# Fitting a minibinder to Immunity protein 50

A tryptophan in a loop stands out among the acidic and hydrophobic residues of this site on Immunity protein 50, the target of a 75-residue minibinder. All structures and binding effects here are computed, not measured.

Target sequence: MTLVEDLFTSQDYRRAAEPINWDPLKEQDALDDAQLLDCRVCPTANRAALLFEMRSALFYPMGNSALLVVRGLRSFQWDGVPQQQKLMAFSVVSSRPSRITDGGLRLELEFFPDGKVSVSGDRADFYLLEAHGIPEGPPGYPGRNLDQDRHELPSWNSDCTVLQSATTGAG

Starting binder: MSEEVEIYRVETKSGFVVYYEVVDDGLVRVVPINADAPEELEVDRIDEIPEDLVLSIRRRRIGRASFERLKRVLA

Modelled complex:
Amino acid sequence: MTLVEDLFTSQDYRRAAEPINWDPLKEQDALDDAQLLDCRVCPTANRAALLFEMRSALFYPMGNSALLVVRGLRSFQWDGVPQQQKLMAFSVVSSRPSRITDGGLRLELEFFPDGKVSVSGDRADFYLLEAHGIPEGPPGYPGRNLDQDRHELPSWNSDCTVLQSATTGAG
Amino acid sequence: MSEEVEIYRVETKSGFVVYYEVVDDGLVRVVPINADAPEELEVDRIDEIPEDLVLSIRRRRIGRASFERLKRVLA
């Protein structure tokens, strides 16, 4: 049994057996129509993670969730909006990976209805996941009550299977 | 046969997102794949969508397996 959070808390979790075909650490806009559900920053581990809803993502024929883990964290910036309505998630409209000095990675995300994330670090792992116990389709939007729909979404304590993965960054 | 499918993604100012399969590129004909598309968005061509409703229109080429998953999820 693997929990989503185990992929974040482990210093060197198992790399997936299958390489990913459309790699968000290299390809522009690979995360189109994924939705950002949550992030974590652990300062003592120098690590950040972004948790994604993937059921409506355009370029993945499988997987209902994903986790990006940035290790050797250099920067994390969230430019959000005031919470003025009960929107469930931030849909990715742009994802832009780039290389930075010393072989590290920067990933810049832009969202609808608004919002931006910029994260950079020495290396990153991206895990395409099947979180267990949630429906095939995501909750309907707009207008759904997030508290009532929470069991339909992947979470940090979801049991999961890693379907594919990618890694990039300095050795 | 593995092949790519062209789609449009239309997002309205009111927050609806509708996806369309491009079915005849020579005439730019489309078919919506969302089961519950609003009537104003049930169009045969992308240029028939009232411009005052639209926040964004994006065209993408995706793999057939990804397209079939998207149709299933939106049914």
């Amino acid at each position: 049994m693997t929990l989503v959070e185990d992929l974040f808390t482990s210093q060197d979790y198992r790399r997936a057996a299958e390489p990913i075909n459309w790699d968000p650490l290299k390809e522009q806009d690979a995360l189109d129509d994924a939705q950002l559900l949550d992030c974590r920053v652990c300062p003592t581990a120098n690590r950040a993670a972004l948790l994604f809803e993937m059921r409506s993502a355009l370029f993945y024929p499988m997987g209902n969730s994903a986790l990006l883990v940035v290790r050797g964290l250099r920067s994390f910036q969230w430019d959000g909006v005031p919470q003025q309505q009960k929107l469930m998630a931030f849909s990715v409209v742009s994802s832009r990976p780039s290389r930075i000095t010393d072989g590290g990675l920067r990933l810049e995300l832009e969202f609808f209805p608004d919002g931006k994330v910029s994260v950079s670090g020495d290396r990153a792992d991206f895990y395409l996941l099947e979180a267990h116990g949630i429906p095939e389709g995501p909750p309907g939007y707009p207008g759904r009550n997030l508290d009532q729909d929470r069991h339909e979404l992947p979470s940090w304590n979801s049991d999961c299977t890693v379907l594919q993965s990618a890694t990039t960054g300095a050795g | 046969m593995s092949e790519e499918v062209e789609i449009y993604r239309v997002e309205t100012k009111s927050g609806f997102v509708v996806y369309y399969e491009v079915v005849d590129d020579g005439l730019v004909r489309v078919v919506p794949i969302n089961a519950d598309a609003p009537e104003e968005l049930e169009v045969d061509r992308i240029d028939e969508i009232p411009e005052d409703l639209v926040l964004s229109i994006r065209r993408r080429r995706i793999g057939r397996a990804s397209f079939e998953r998207l149709k299933r999820v939106l049914a």

Each design adds mutations to the template, the best binder so far.

## The central loop and the binder helix

Is predicted binding preserved with L to V at position 27 and G to P at position 63? Preserved and improved, so this becomes the template. Position 27 makes no lasting contact either way. In strand 4, proline replaces a glycine with no steady partner and rests against target W22 and F59, plausibly burying aromatic surface.

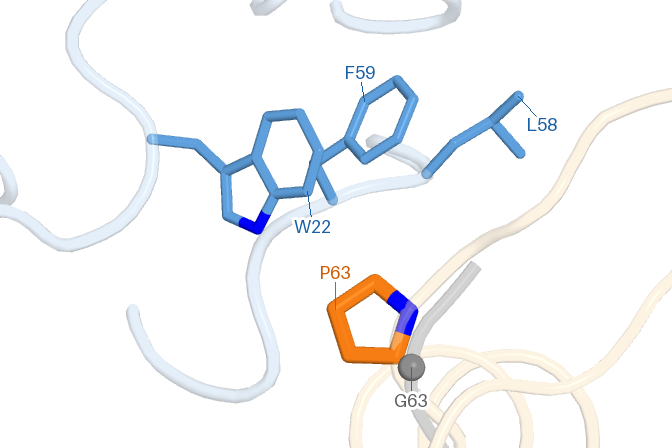
G to P at position 63 beside target W22, L58 and F59, with the old residue gray, the new orange and the target blue. Dashes in these pictures mark polar contacts in a single prediction; the description keeps to bonds found in a majority of the models.

True or false: R to Q at position 9, S to N at 66 and R to V at 69 would cost some binding. True, predicted binding drops. Binder Q9 trades a salt bridge with target D33 for a hydrogen bond, and N66 bonds to the backbone of target L58 instead of F59 and Y60. Valine cannot replace arginine's hydrogen bonds to the backbone of target M54, Y60 and G63.

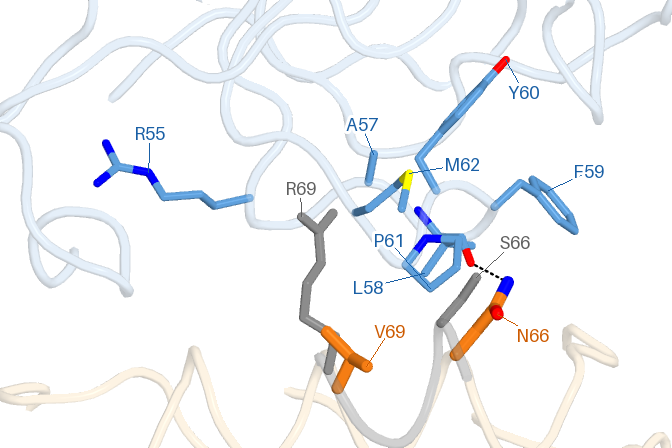
R to V at position 69 and S to N at 66, near target R55, F59 and P61.

What's the binding verdict on A to W at position 65, R to W at 69 and V to I at 73? Unfavorable: far weaker predicted binding. No reliable complex emerges. In the template, A65 and R69 both lie against target P61, where the bulky tryptophans may not fit.

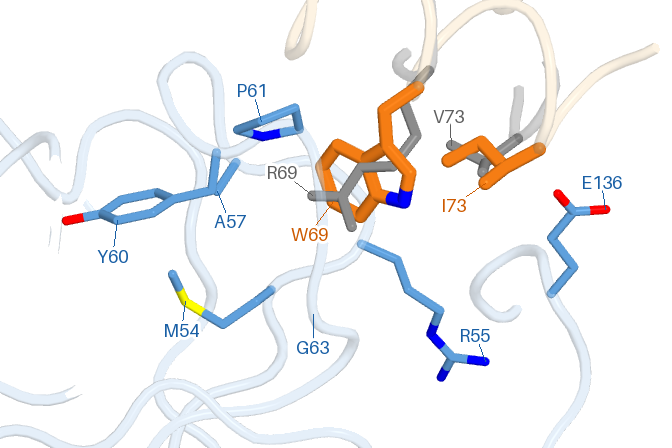
R to W at position 69 and V to I at 73, overlaid on the template's pose near target R55, P61 and E136.

Tighter or looser binding after S to V at position 66 and R to D at 69? Much looser, by prediction. The binder's placement is uncertain, but neither new side chain can donate the hydrogen bonds that serine and arginine offer the target's backbone.

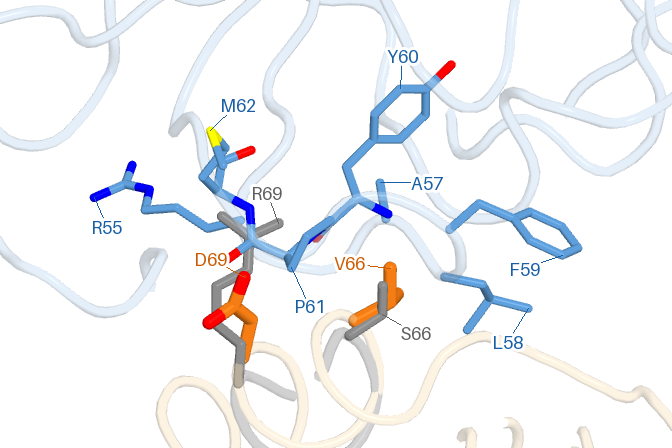
R to D at position 69 and S to V at 66, overlaid on the template's pose near target F59, Y60 and P61.

Does predicted binding hold up with R to I at position 58, R to N at 69 and R to E at 72? No, it's reduced. Binder I58 loses the bond to target V93's backbone, and the shorter N69 keeps only a contact with target P61. Binder E72 turns a salt bridge with target E136 into a meeting of like charges.

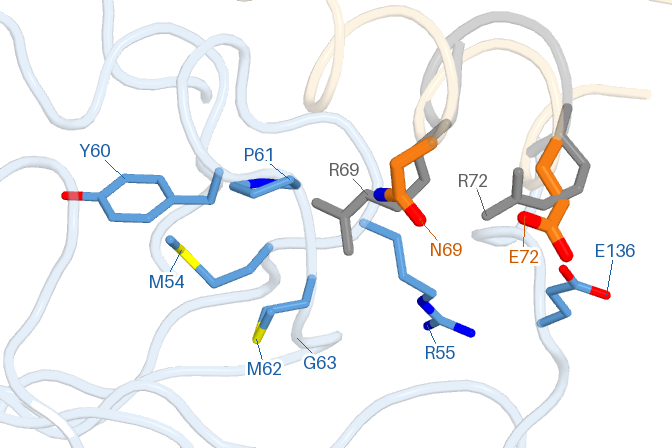
R to N at position 69 and R to E at 72, near target R55, P61 and E136.

## The binder strands and their surroundings

True or false: Y to W at position 19, A to H at 65 and V to I at 73 would weaken binding. True, and the predicted loss is large. Binder W19 still bonds to target D33 but leans on target S56 instead of L58. Binder H65 and I73 keep the old partners, while S66 loses its bond to target Y60. The added bulk may disturb the fit.

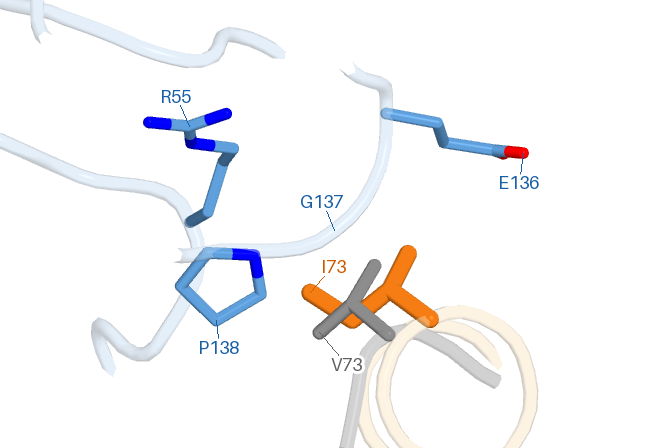
V to I at position 73, near target R55, E136 and P138.

What's the verdict on E to Y at position 4, F to H at 16, D to G at 44 and E to D at 68? Favorable: stronger predicted binding, and a new template. Position 4 still grazes target W22, position 16 still meets target P142, and the others lack steady partners. Binder S66 adds a bond to target L58's backbone, but the mutated residues' contacts don't explain the gain.

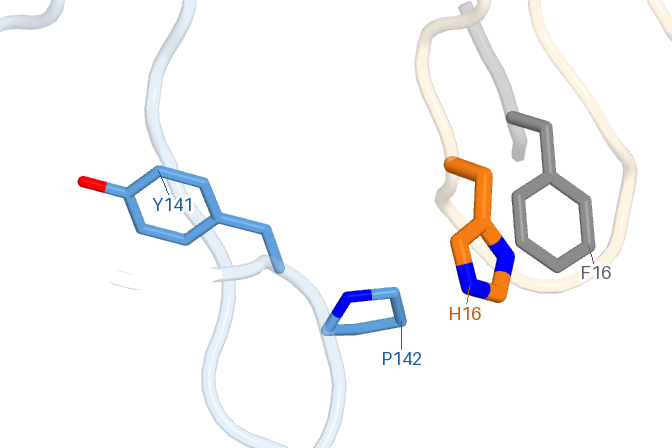
F to H at position 16, beside target Y141 and P142.

Tighter or looser after E to T at position 11, Y to P at 19, P to L at 63 and L to F at 74? Far looser in the prediction. Binder P19 gives up target D33 and L58, and proline may distort strand 2. Binder L63 leaves target W22 and F59 for P61. Binder T11 keeps target F112, and F74 adds target S56.

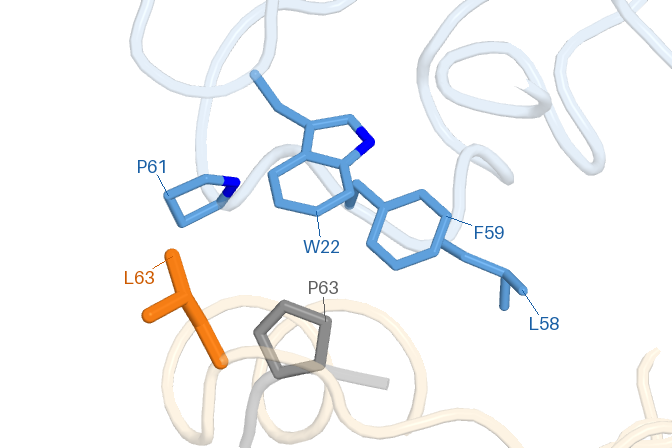
P to L at position 63, near target W22, F59 and P61.

Is predicted binding preserved with H to L at position 16, E to D at 40, R to S at 58 and R to L at 60? Yes, essentially, and the template stays. Binder L16 shifts from target P142 to Y141, while positions 40 and 58 have little or no contact to lose. Binder R60's salt bridge with target D32 disappears, suggesting it is dispensable.

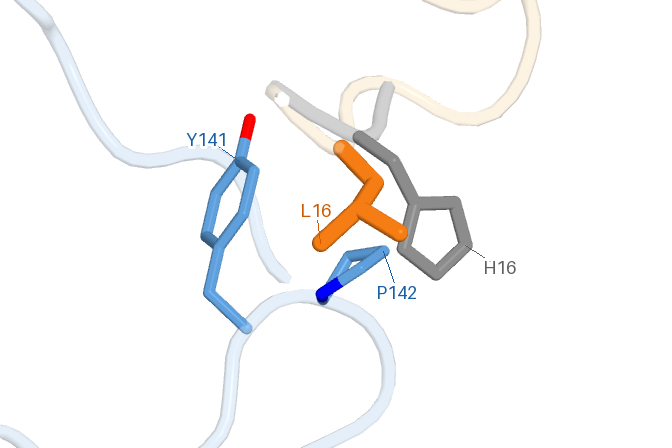
H to L at position 16, beside target Y141 and P142.

True or false: E to P at position 11, Y to F at 19 and L to N at 70 would cost binding. True, predicted binding falls sharply. Binder P11 loses target F112 and may disrupt strand 1, while F19 lacks the hydroxyl that bonds to target D33. Binder N70 gains a bond to target A57's backbone, apparently too little to compensate.

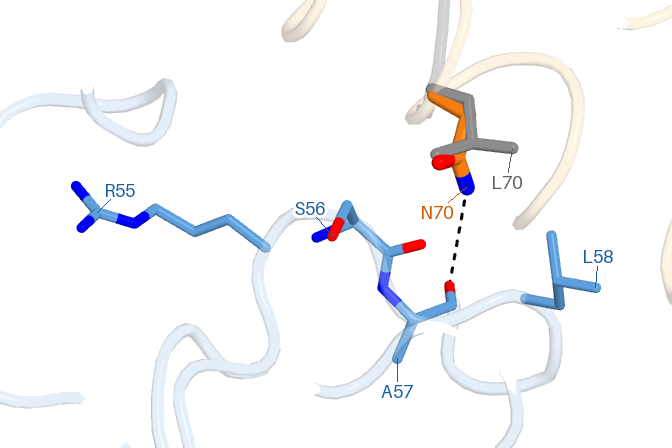
L to N at position 70, near target S56 and A57.

## Across the interface and its rim

What's the binding verdict on L to V at position 55, R to V at 72 and L to F at 74? Unfavorable: weaker computed binding. Binder V55 still touches target F112, though binder V17 no longer does, and F74 again reaches target S56. Binder V72 forfeits the salt bridge with target E136, a likely contributor.

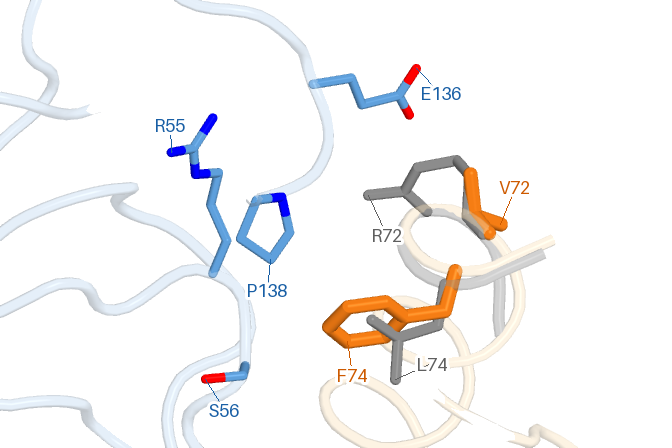
L to F at position 74 and R to V at 72, near target S56, E136 and P138.

Tighter or looser after D to E at position 24, V to G at 31 and K to R at 71? Tighter, by prediction, making this the template. None of these positions holds a target contact before or after. Binder R69 regains a bond to target R55's backbone while other contacts lapse, so the cause is unclear.

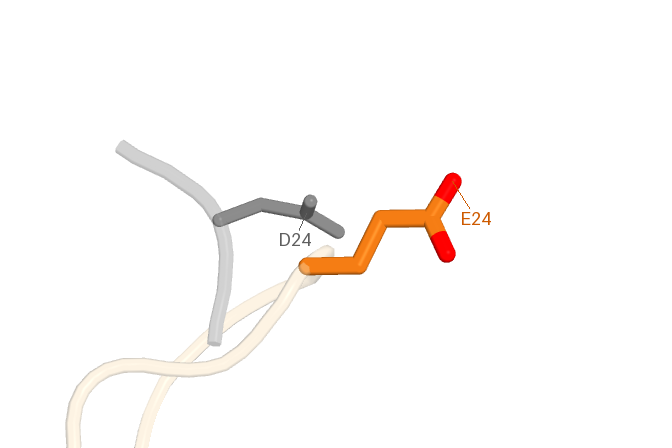
D to E at position 24, with no target residue close enough to show.

Is predicted binding preserved with G to Q at position 15, Y to H at 19, P to Y at 63 and S to D at 66? No, it's greatly reduced. There is no dependable bound arrangement to inspect. Aspartate probably suits the backbone of target F59 and Y60 less well than serine, but any of these mutations could contribute.

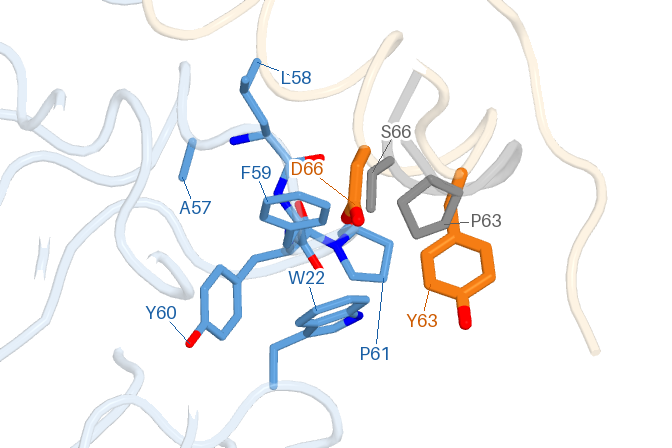
S to D at position 66 and P to Y at 63, overlaid on the template's pose near target W22, F59 and Y60.

True or false: G to P at position 15, Y to F at 19, L to V at 55 and R to D at 60 would cost binding. True, modelled binding declines. Binder F19 loses target D33 and L58, V55 loses target F112, and P15 sheds glycine's faint contacts. Binder D60 cannot pair with target D32, though binder R58 takes over that salt bridge.

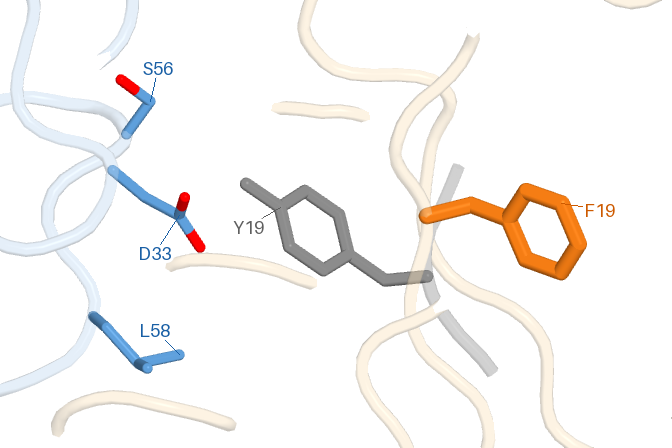
Y to F at position 19, near target D33, S56 and L58.

What's the verdict on R to E at position 9, E to W at 11, R to H at 72 and V to I at 73? Unfavorable: weaker predicted binding. Binder E9 replaces a salt bridge to target D33 with probable repulsion, and H72 offers target E136 only a hydrogen bond. Binder W11 adds target S91, while I73 merely brushes the target loop that valine rests on.

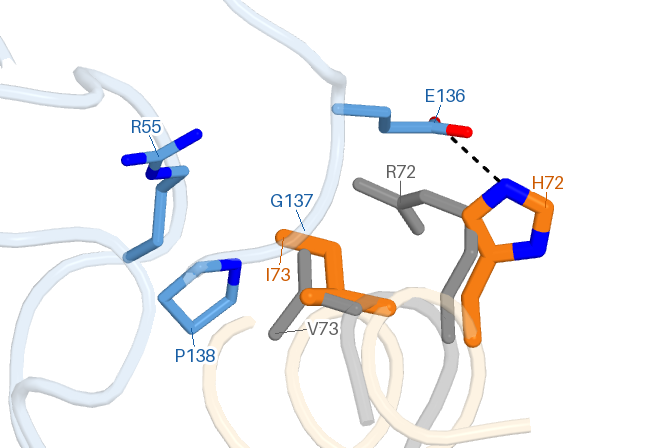
V to I at position 73 and R to H at 72, near target R55, E136 and P138.

## The whole interface

The best design carries V27 and P63, then Y4, H16, G44 and D68, then E24, G31 and R71. It is predicted to bind far better than the start.

Final binder: MSEYVEIYRVETKSGHVVYYEVVEDGVVRVGPINADAPEELEVGRIDEIPEDLVLSIRRRRIPRASFDRLRRVLA

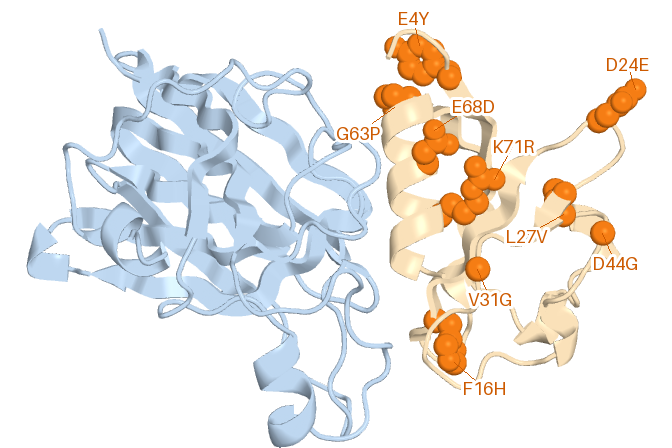
The final complex, with the target pale blue, the binder pale orange and side chains that differ from the start as orange spheres.

Because mutations always arrive in groups, individual roles are inferred. Along the helix, the predictions favor hydrogen-bond donors facing the target's backbone: a small serine at 66 and a long arginine at 69. They also favor arginine at 9 and tyrosine at 19 against target D33, and arginine at 72 against target E136.

Nonpolar side chains complete the predicted fit, with binder I62 and P63 on target F59, A65 on target P61, L55 on target F112 and V73 on target P138. The arginines at binder positions 58 and 60 appear more replaceable. The predictions disfavor acids facing target D33 or E136, prolines at strand positions 11 and 19, bulky rings at 65, and every tested replacement of binder Y19, S66 or R69.